# Side-chain replacements in a nanobody against a DUF2442 protein

Target, a bacterial DUF2442 domain-containing protein: MIKIIQAETIGQHQLRLVFSDGTQGTYDFGKIIARNTVLTQALNDPVFFNAHFIELGALCWKNGLEFSPTALHRELQDMGKLTETQKAA

Starting nanobody: QWQLVESGGGLVQAGGSLRLSCTASGFTFSDLSMGWYRQTAGNEREWVAFIFRSGRTFYADSVKGRFTISRDNAKNTVYLQMNSLKPEDTAVYYCAALDPSSIDQILYWGQGTPVTVSS

Predicted starting complex, target first:
């Protein structure tokens, strides 16, 4: 099972995600935020956006947003944005 | 095919308490994160409280210390215990469910239960 093990804010609406299979990628939440739903509009606040956390390997926010690690991994893979995590850089 | 049915709303005096319930059917309930939103006339729905599949809970600042969310997976039910109610808590309260398997972040909504807090 793929899980997210680390999420780090690196830009406006951008998180670097590290996965349990040794891969990583930067996910841009801009398209999701542009849907402007009751859930996603909260991410426009940078303080709220930065308050992400990981629960059971999923990326979460307090208002109930929860993103499957498999779904995020697949999206990054499909966009060609998934790379191997470098050890001891 | 799926249903979310809220109950427990009504009229209460300020300082009073209400307990809202939401029963889900047509879902694998233990796979859902569950929550409550509320809406006043002319405004968008606002987040009130959420309980994740793990049982971890979070609250909007305006209700912290007064409201408690809980779930009973055996009864497919989420609860909102509302204490020390204020007139500004007056709203239609909506049960919400999130299935995290999709990137789309689609919430499933109940029909709402009205809560009126009189002073």
């Amino acid at each position: 099972m793929i899980k997210i093990i680390q999420a780090e804010t690196i830009g406006q609406h951008q998180l670097r995600l590290v996965f349990s299979d040794g891969t990583q990628g930067t996910y841009d939440f801009g398209k999701i935020i542009a849907r402007n739903t009751v859930l996603t509009q909260a991410l426009n606040d940078p303080v709220f956006f930065n308050a992400h956390f990981i629960e059971l390997g999923a990326l979460c926010w307090k208002n109930g947003l929860e993103f499957s690690p498999t779904a995020l991994h697949r999206e990054l893979q499909d966009m060609g944005k998934l790379t191997e995590t470098q050890k001891a850089a | 095919q799926w249903q979310l049915v809220e109950s427990g709303g009504g009229l209460v005096q300020a300082g009073g308490s209400l307990r809202l319930s939401c029963t889900a059917s047509g879902f694998t309930f233990s796979d859902l994160s569950m929550g409550w939103y509320r809406q006043t006339a002319g405004n968008e729905r606002e987040w009130v409280a959420f309980i994740f599949r793990s049982g971890r809970t979070f609250y909007a600042d305006s209700v912290k210390g007064r409201f408690t969310i809980s779930r009973d997976n055996a009864k497919n039910t989420v609860y909102l215990q509302m204490n020390s109610l204020k007139p500004e808590d007056t709203a239609v309260y909506y049960c919400a469910a999130l299935d995290p398997s999709s990137i789309d972040q689609i919430l499933y909504w109940g029909q709402g239960t009205p809560v009126t807090v009189s002073s």

The site centres on the target's G64–F67 strand, with F53, E55 and L56 to one side and a largely hydrophobic surface including V38, L39, A71 and L72 to the other. The nanobody's CDR2 covers the first side and CDR3 the second, while all three CDRs meet target E66.

All structures are predicted, and every statement about binding rests on computed assessments of their interfaces rather than on measurement. Numbering is sequential along each chain, and residues belong to the binder unless marked as the target's.

## Trial 1: I103L+Q105A

Following I103L+Q105A, the complex shows improved predicted binding, and the variant becomes the reference. In CDR3, L103 keeps the packing against target F67, A71, L72 and E75 but leaves I32. A105 gives up glutamine's hydrogen bond to the target E66 backbone, while its own backbone bonds to target T37. The salt bridge from D104 to target R35 disappears. Neither replacement can be credited separately.

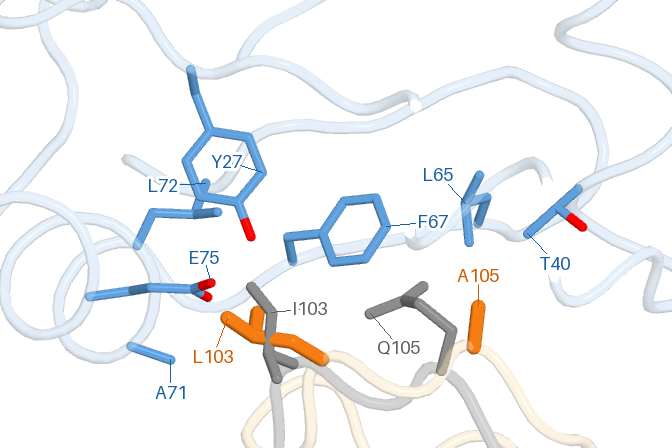
I103L+Q105A near target F67, A71 and L72, with old side chains gray, new ones orange and target residues blue. The close-ups each come from a single predicted structure, whose polar contacts are dashed; the description keeps to bonds found in a majority of the models.

## Trial 2: S54V+L98V

With S54V+L98V, predicted binding comes out weaker than for the reference. In CDR2, valine lacks the hydroxyl that bonded to target E55. In CDR3, V98 only grazes the surface, where leucine rested against target L39, L65 and E66. Either loss could contribute.

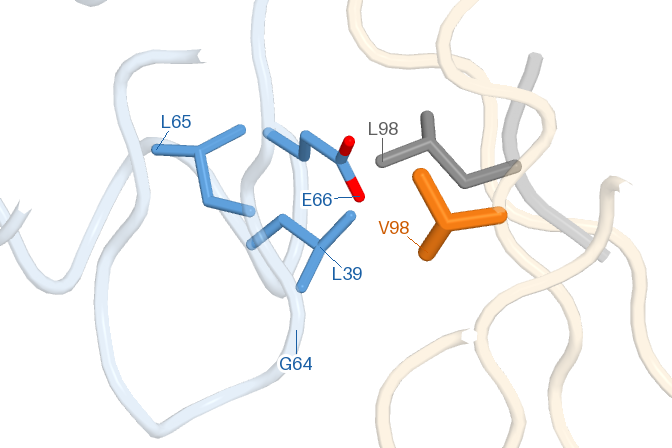
L98V beside target L39, G64, L65 and E66.

## Trial 3: F52M+L103P

The F52M+L103P variant's modelled binding falls far below that of the reference. No reliable pose emerges, so new contacts are unknown. Plausibly, methionine cannot reproduce the ring's packing on target F53, C60 and G64, or proline distorts CDR3.

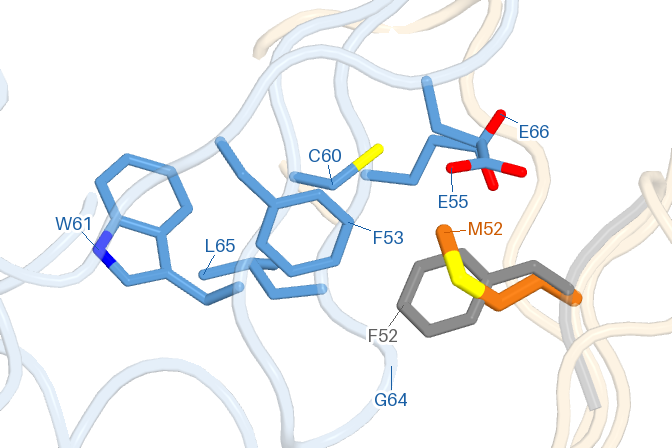
F52M with target F53, C60, G64 and E66.

## Trial 4: S33H+R53H

The binder bearing S33H+R53H is predicted to engage the target far less tightly than the reference does. Target E66 previously received a hydrogen bond from S33 in CDR1 and a salt bridge from R53 in CDR2. Mostly neutral histidines may serve this carboxylate poorly, but the model cannot place the variant with confidence.

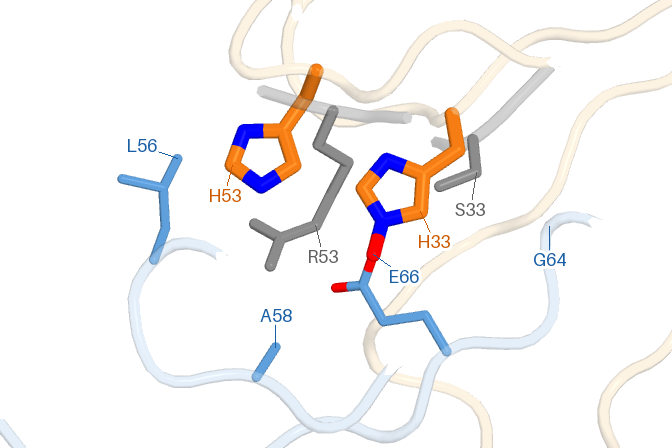
S33H+R53H with target L56, G64 and E66.

## Trial 5: F52L+P100K

Following F52L+P100K, the complex shows impaired predicted binding. L52 touches target F53 and E55 but loses C60, G64 and E66. In CDR3, K100 keeps the backbone hydrogen bond to target S68 but leaves target F67. Reduced packing is a likely cause.

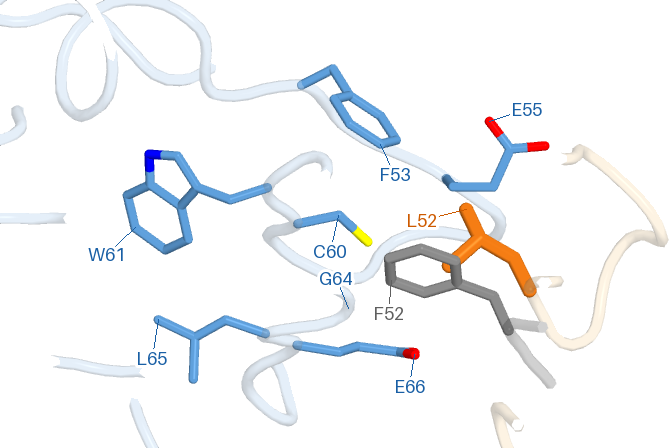
F52L near target F53, E55 and C60.

## Trial 6: L98M

With L98M, computed binding is about equal to that of the reference, which retains leucine. Methionine touches target E66 but loses L39 and L65. Contacts regained elsewhere, including the D104 salt bridge to target R35, may compensate.

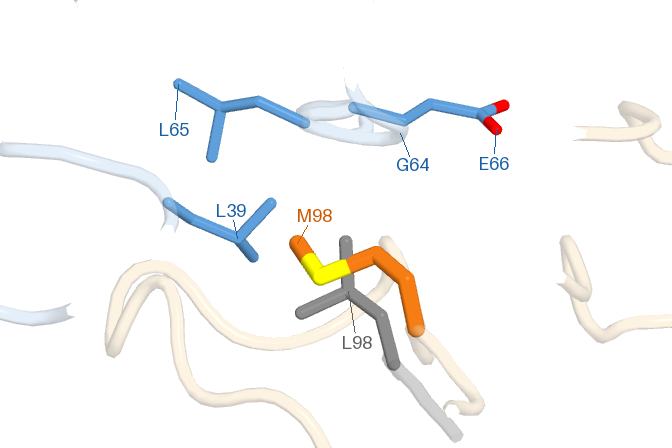
L98M beside target L39, L65 and E66.

## Trial 7: L103F+I106D

The L103F+I106D variant underperforms the reference in predicted binding. F103 keeps leucine's partners and adds target Y27, while position 106 in CDR3 only brushes target T37 before and after. These contacts do not explain the decline.

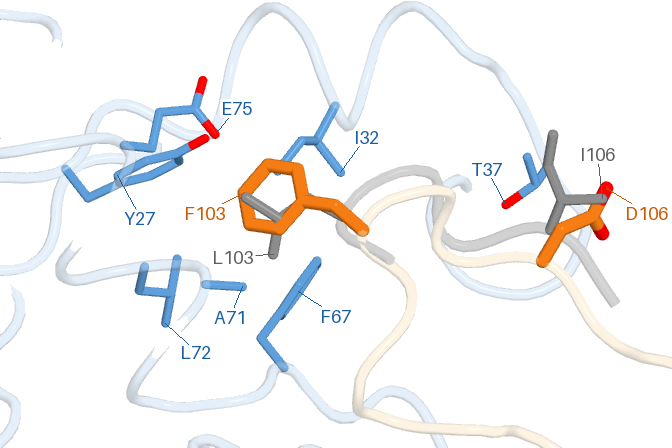
L103F+I106D with target Y27, T37, F67 and L72.

## Trial 8: L98N

The binder bearing L98N is expected to engage the target about as tightly as the reference does, and is not carried forward. Asparagine exchanges leucine's packing for a hydrogen bond to the target G64 backbone, apparently an even trade alongside several regained framework contacts.

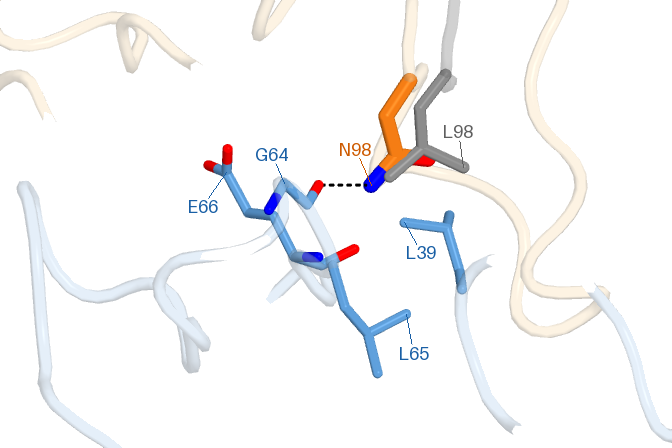
L98N beside target L39, G64 and L65.

## Trial 9: F50T

Following F50T, the complex shows improved predicted binding, making this the reference. The CDR2 phenylalanine simply lay against target G64, whereas threonine contacts both N63 and G64 and hydrogen-bonds to their backbone. A small hydroxyl-bearing side chain seems to suit these accessible peptide groups. Framework W47 and W109 also regain target K62 and V38, respectively.

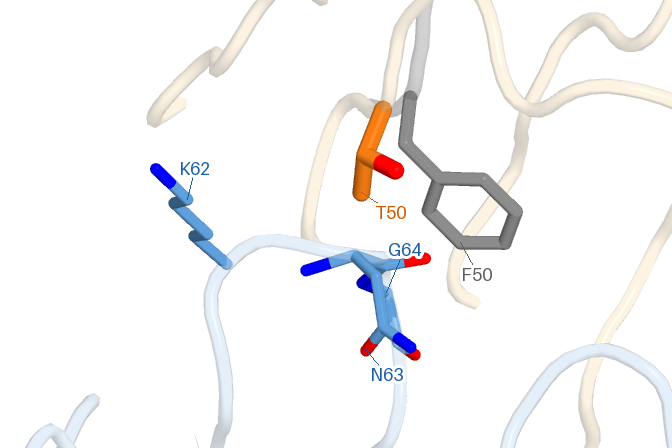
F50T with target K62, N63 and G64.

## Trial 10: S54H

With S54H, modelled binding comes out weaker than for the reference. Histidine still lies against target E55 and L56 but loses the hydrogen bond to E55. Valine lost the same bond, suggesting that the serine hydroxyl matters.

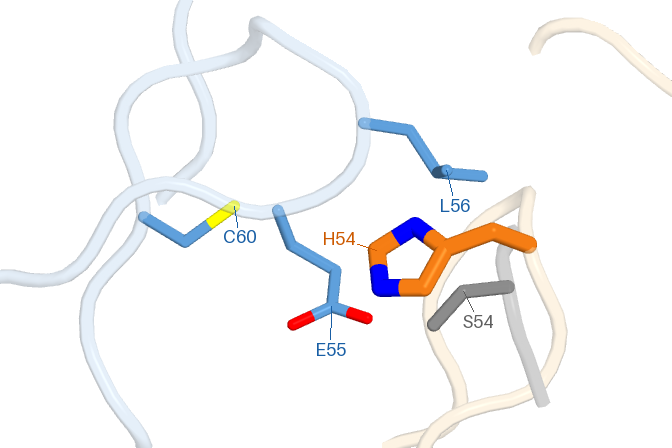
S54H near target E55, L56 and C60.

## Trial 11: S33N+P100K

The S33N+P100K variant outperforms the reference in predicted binding and replaces it. N33 preserves the hydrogen bond to target E66 and adds one to the target G64 backbone, which T50 relinquishes. K100 loses proline's packing and backbone bond, scarcely reaching target E66 and S68. The amide's two bonds may offset these losses, although the replacements are not tested separately.

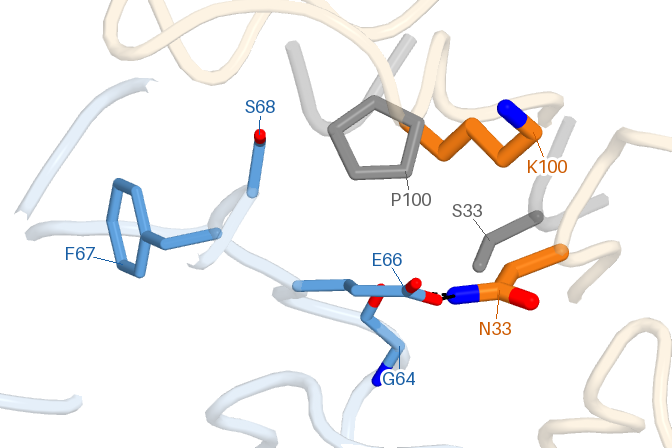
S33N+P100K with target G64, E66, F67 and S68.

## Trial 12: F52V+L98N

The binder bearing F52V+L98N is predicted to engage the target less tightly than the reference does. V52 loses the ring's contacts with target F53, C60, K62 and G64, while N98 again bonds to the target G64 backbone. Since L98N alone was about neutral in an earlier background, the missing ring is the likelier cause.

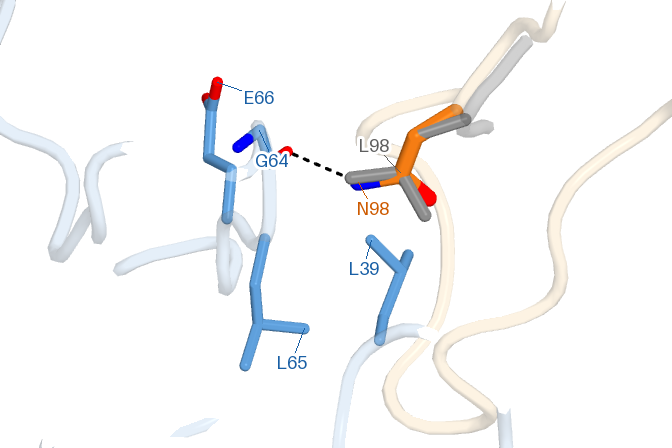
L98N with target L39, G64, L65 and E66.

## Trial 13: L98I+K100G

Following L98I+K100G, the complex shows improved computed binding, and both replacements enter the reference. I98 keeps target L39 and G64 but releases L65 and E66. G100 and nearby S102 both gain backbone-to-backbone hydrogen bonds with target S68. Glycine's conformational freedom may permit this pairing, though I98 could also help shape the loop.

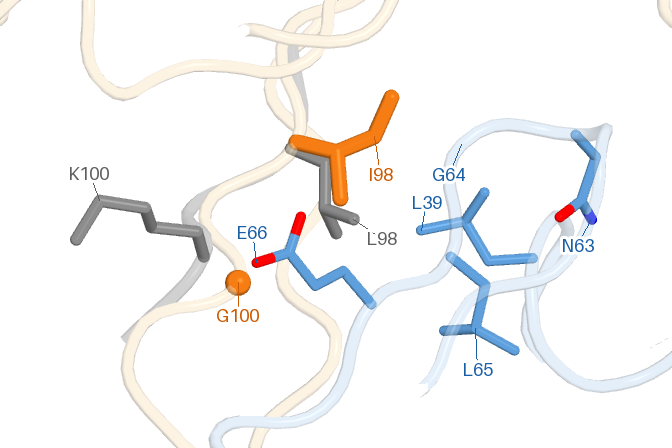
L98I+K100G near target L39, G64, L65 and E66.

## Trial 14: R53K+G100H

With R53K+G100H, predicted binding is weaker than for the reference. Lysine preserves the salt bridge to target E66 but loses arginine's contact with target L56. H100 leans on target E66, and both backbone bonds to target S68 disappear.

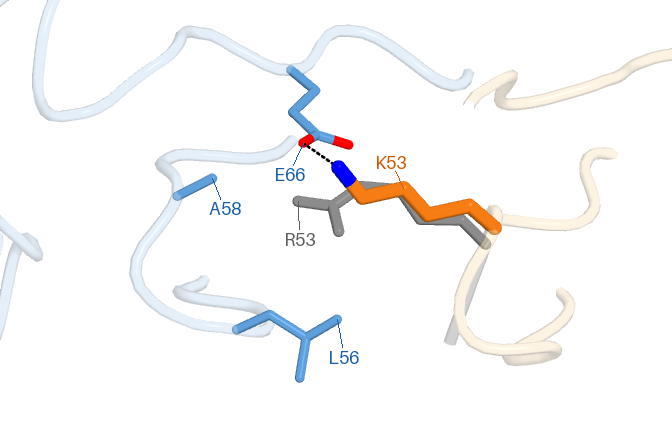
R53K with target L56, A58 and E66.

## Trial 15: G100L

The G100L variant's modelled binding falls short of the reference. Leucine gains contact with target E66, but positions 100 and 102 lose their bonds to target S68. This single replacement suggests that backbone pairing is worth more here than added side-chain packing.

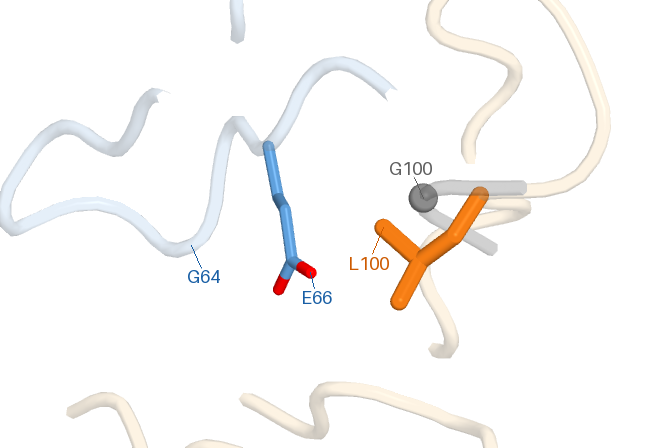
G100L beside target G64 and E66.

## Trial 16: R53W

The binder bearing R53W is expected to engage the target far less tightly than the reference does. Tryptophan still touches target L56 and hydrogen-bonds to target E66, but cannot form a salt bridge. Bonds from T50 to target N63 and from S102 to target S68 also vanish. The smaller decline of the lysine-containing variant suggests that positive charge matters.

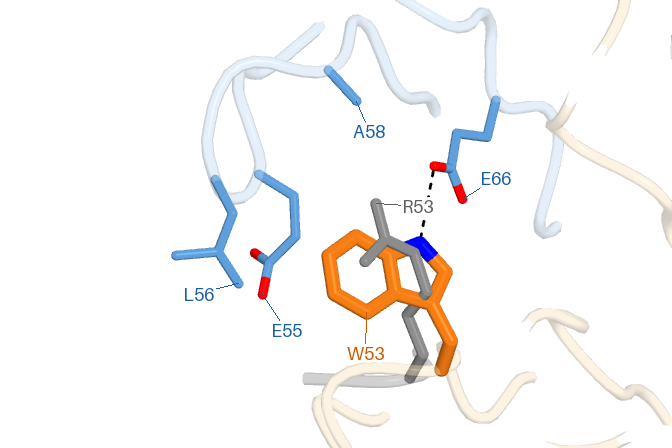
R53W near target E55, L56 and E66.

## Trial 17: G100P+A105L

Following G100P+A105L, the complex shows impaired predicted binding. Proline contacts target E66, and both bonds to target S68 are lost. L105 settles against target F67, which alanine only grazed, while L103 loses target F67 and L72, possibly through crowding.

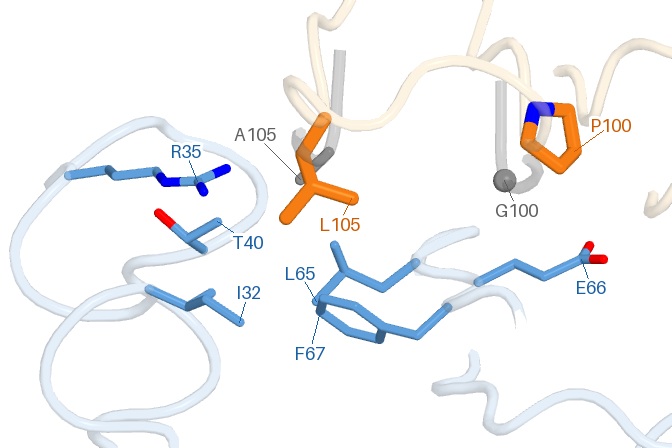
G100P+A105L with target R35, L65, E66 and F67.

## Trial 18: T50F+G100P

With T50F+G100P, computed binding comes out far weaker than for the reference. F50 rests on target N63 and G64 without threonine's bonds to the target K62 and N63 backbone. With P100, the pairing to target S68 is again absent. Losing hydrogen bonds at two separate sites may explain the size of the decline.

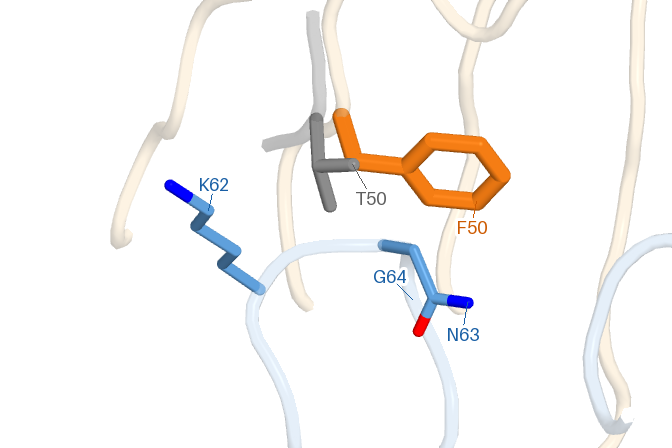
T50F beside target K62, N63 and G64.

## The resulting design

The best design is the reference from trial 13, with predicted binding far better than that of the start. Its net replacements are S33N+F50T+L98I+P100G+I103L+Q105A.

Final nanobody: QWQLVESGGGLVQAGGSLRLSCTASGFTFSDLNMGWYRQTAGNEREWVATIFRSGRTFYADSVKGRFTISRDNAKNTVYLQMNSLKPEDTAVYYCAAIDGSSLDAILYWGQGTPVTVSS

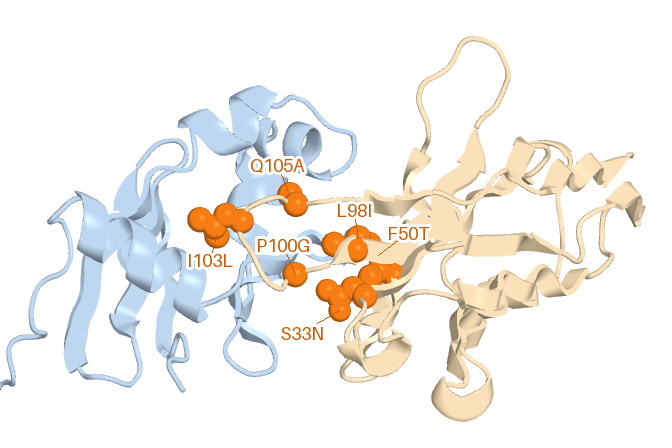
The final complex, with the target pale blue, the binder pale orange and side chains that differ from the start as orange spheres.

## What the target wants from a binder

The predictions favor hydrogen bonds to the target backbone between K62 and S68, supplied by threonine at 50, asparagine at 33 and the backbone of G100 and S102. Glycine's advantage at 100 may depend on the surrounding loop, since proline and lysine could each bond to target S68 in earlier designs.

For the target's acidic residues, they favor arginine at 53 and a compact hydrogen-bond donor at 33 facing target E66, with serine at 54 facing target E55. Preferred packing comes from an aromatic ring at 52 against target F53 and C60, and from leucine at 103 against target F67 and L72, accompanied by a small residue at 105. Position 98 is more tolerant, accepting leucine, isoleucine, methionine or asparagine.

The predictions disfavor removing the charge at 53, placing phenylalanine at 50, losing the hydroxyl at 54, or adding a side chain at 100 once the backbone pairing forms. Every variant lacking the ring at 52 also fares worse, although each carries a second replacement.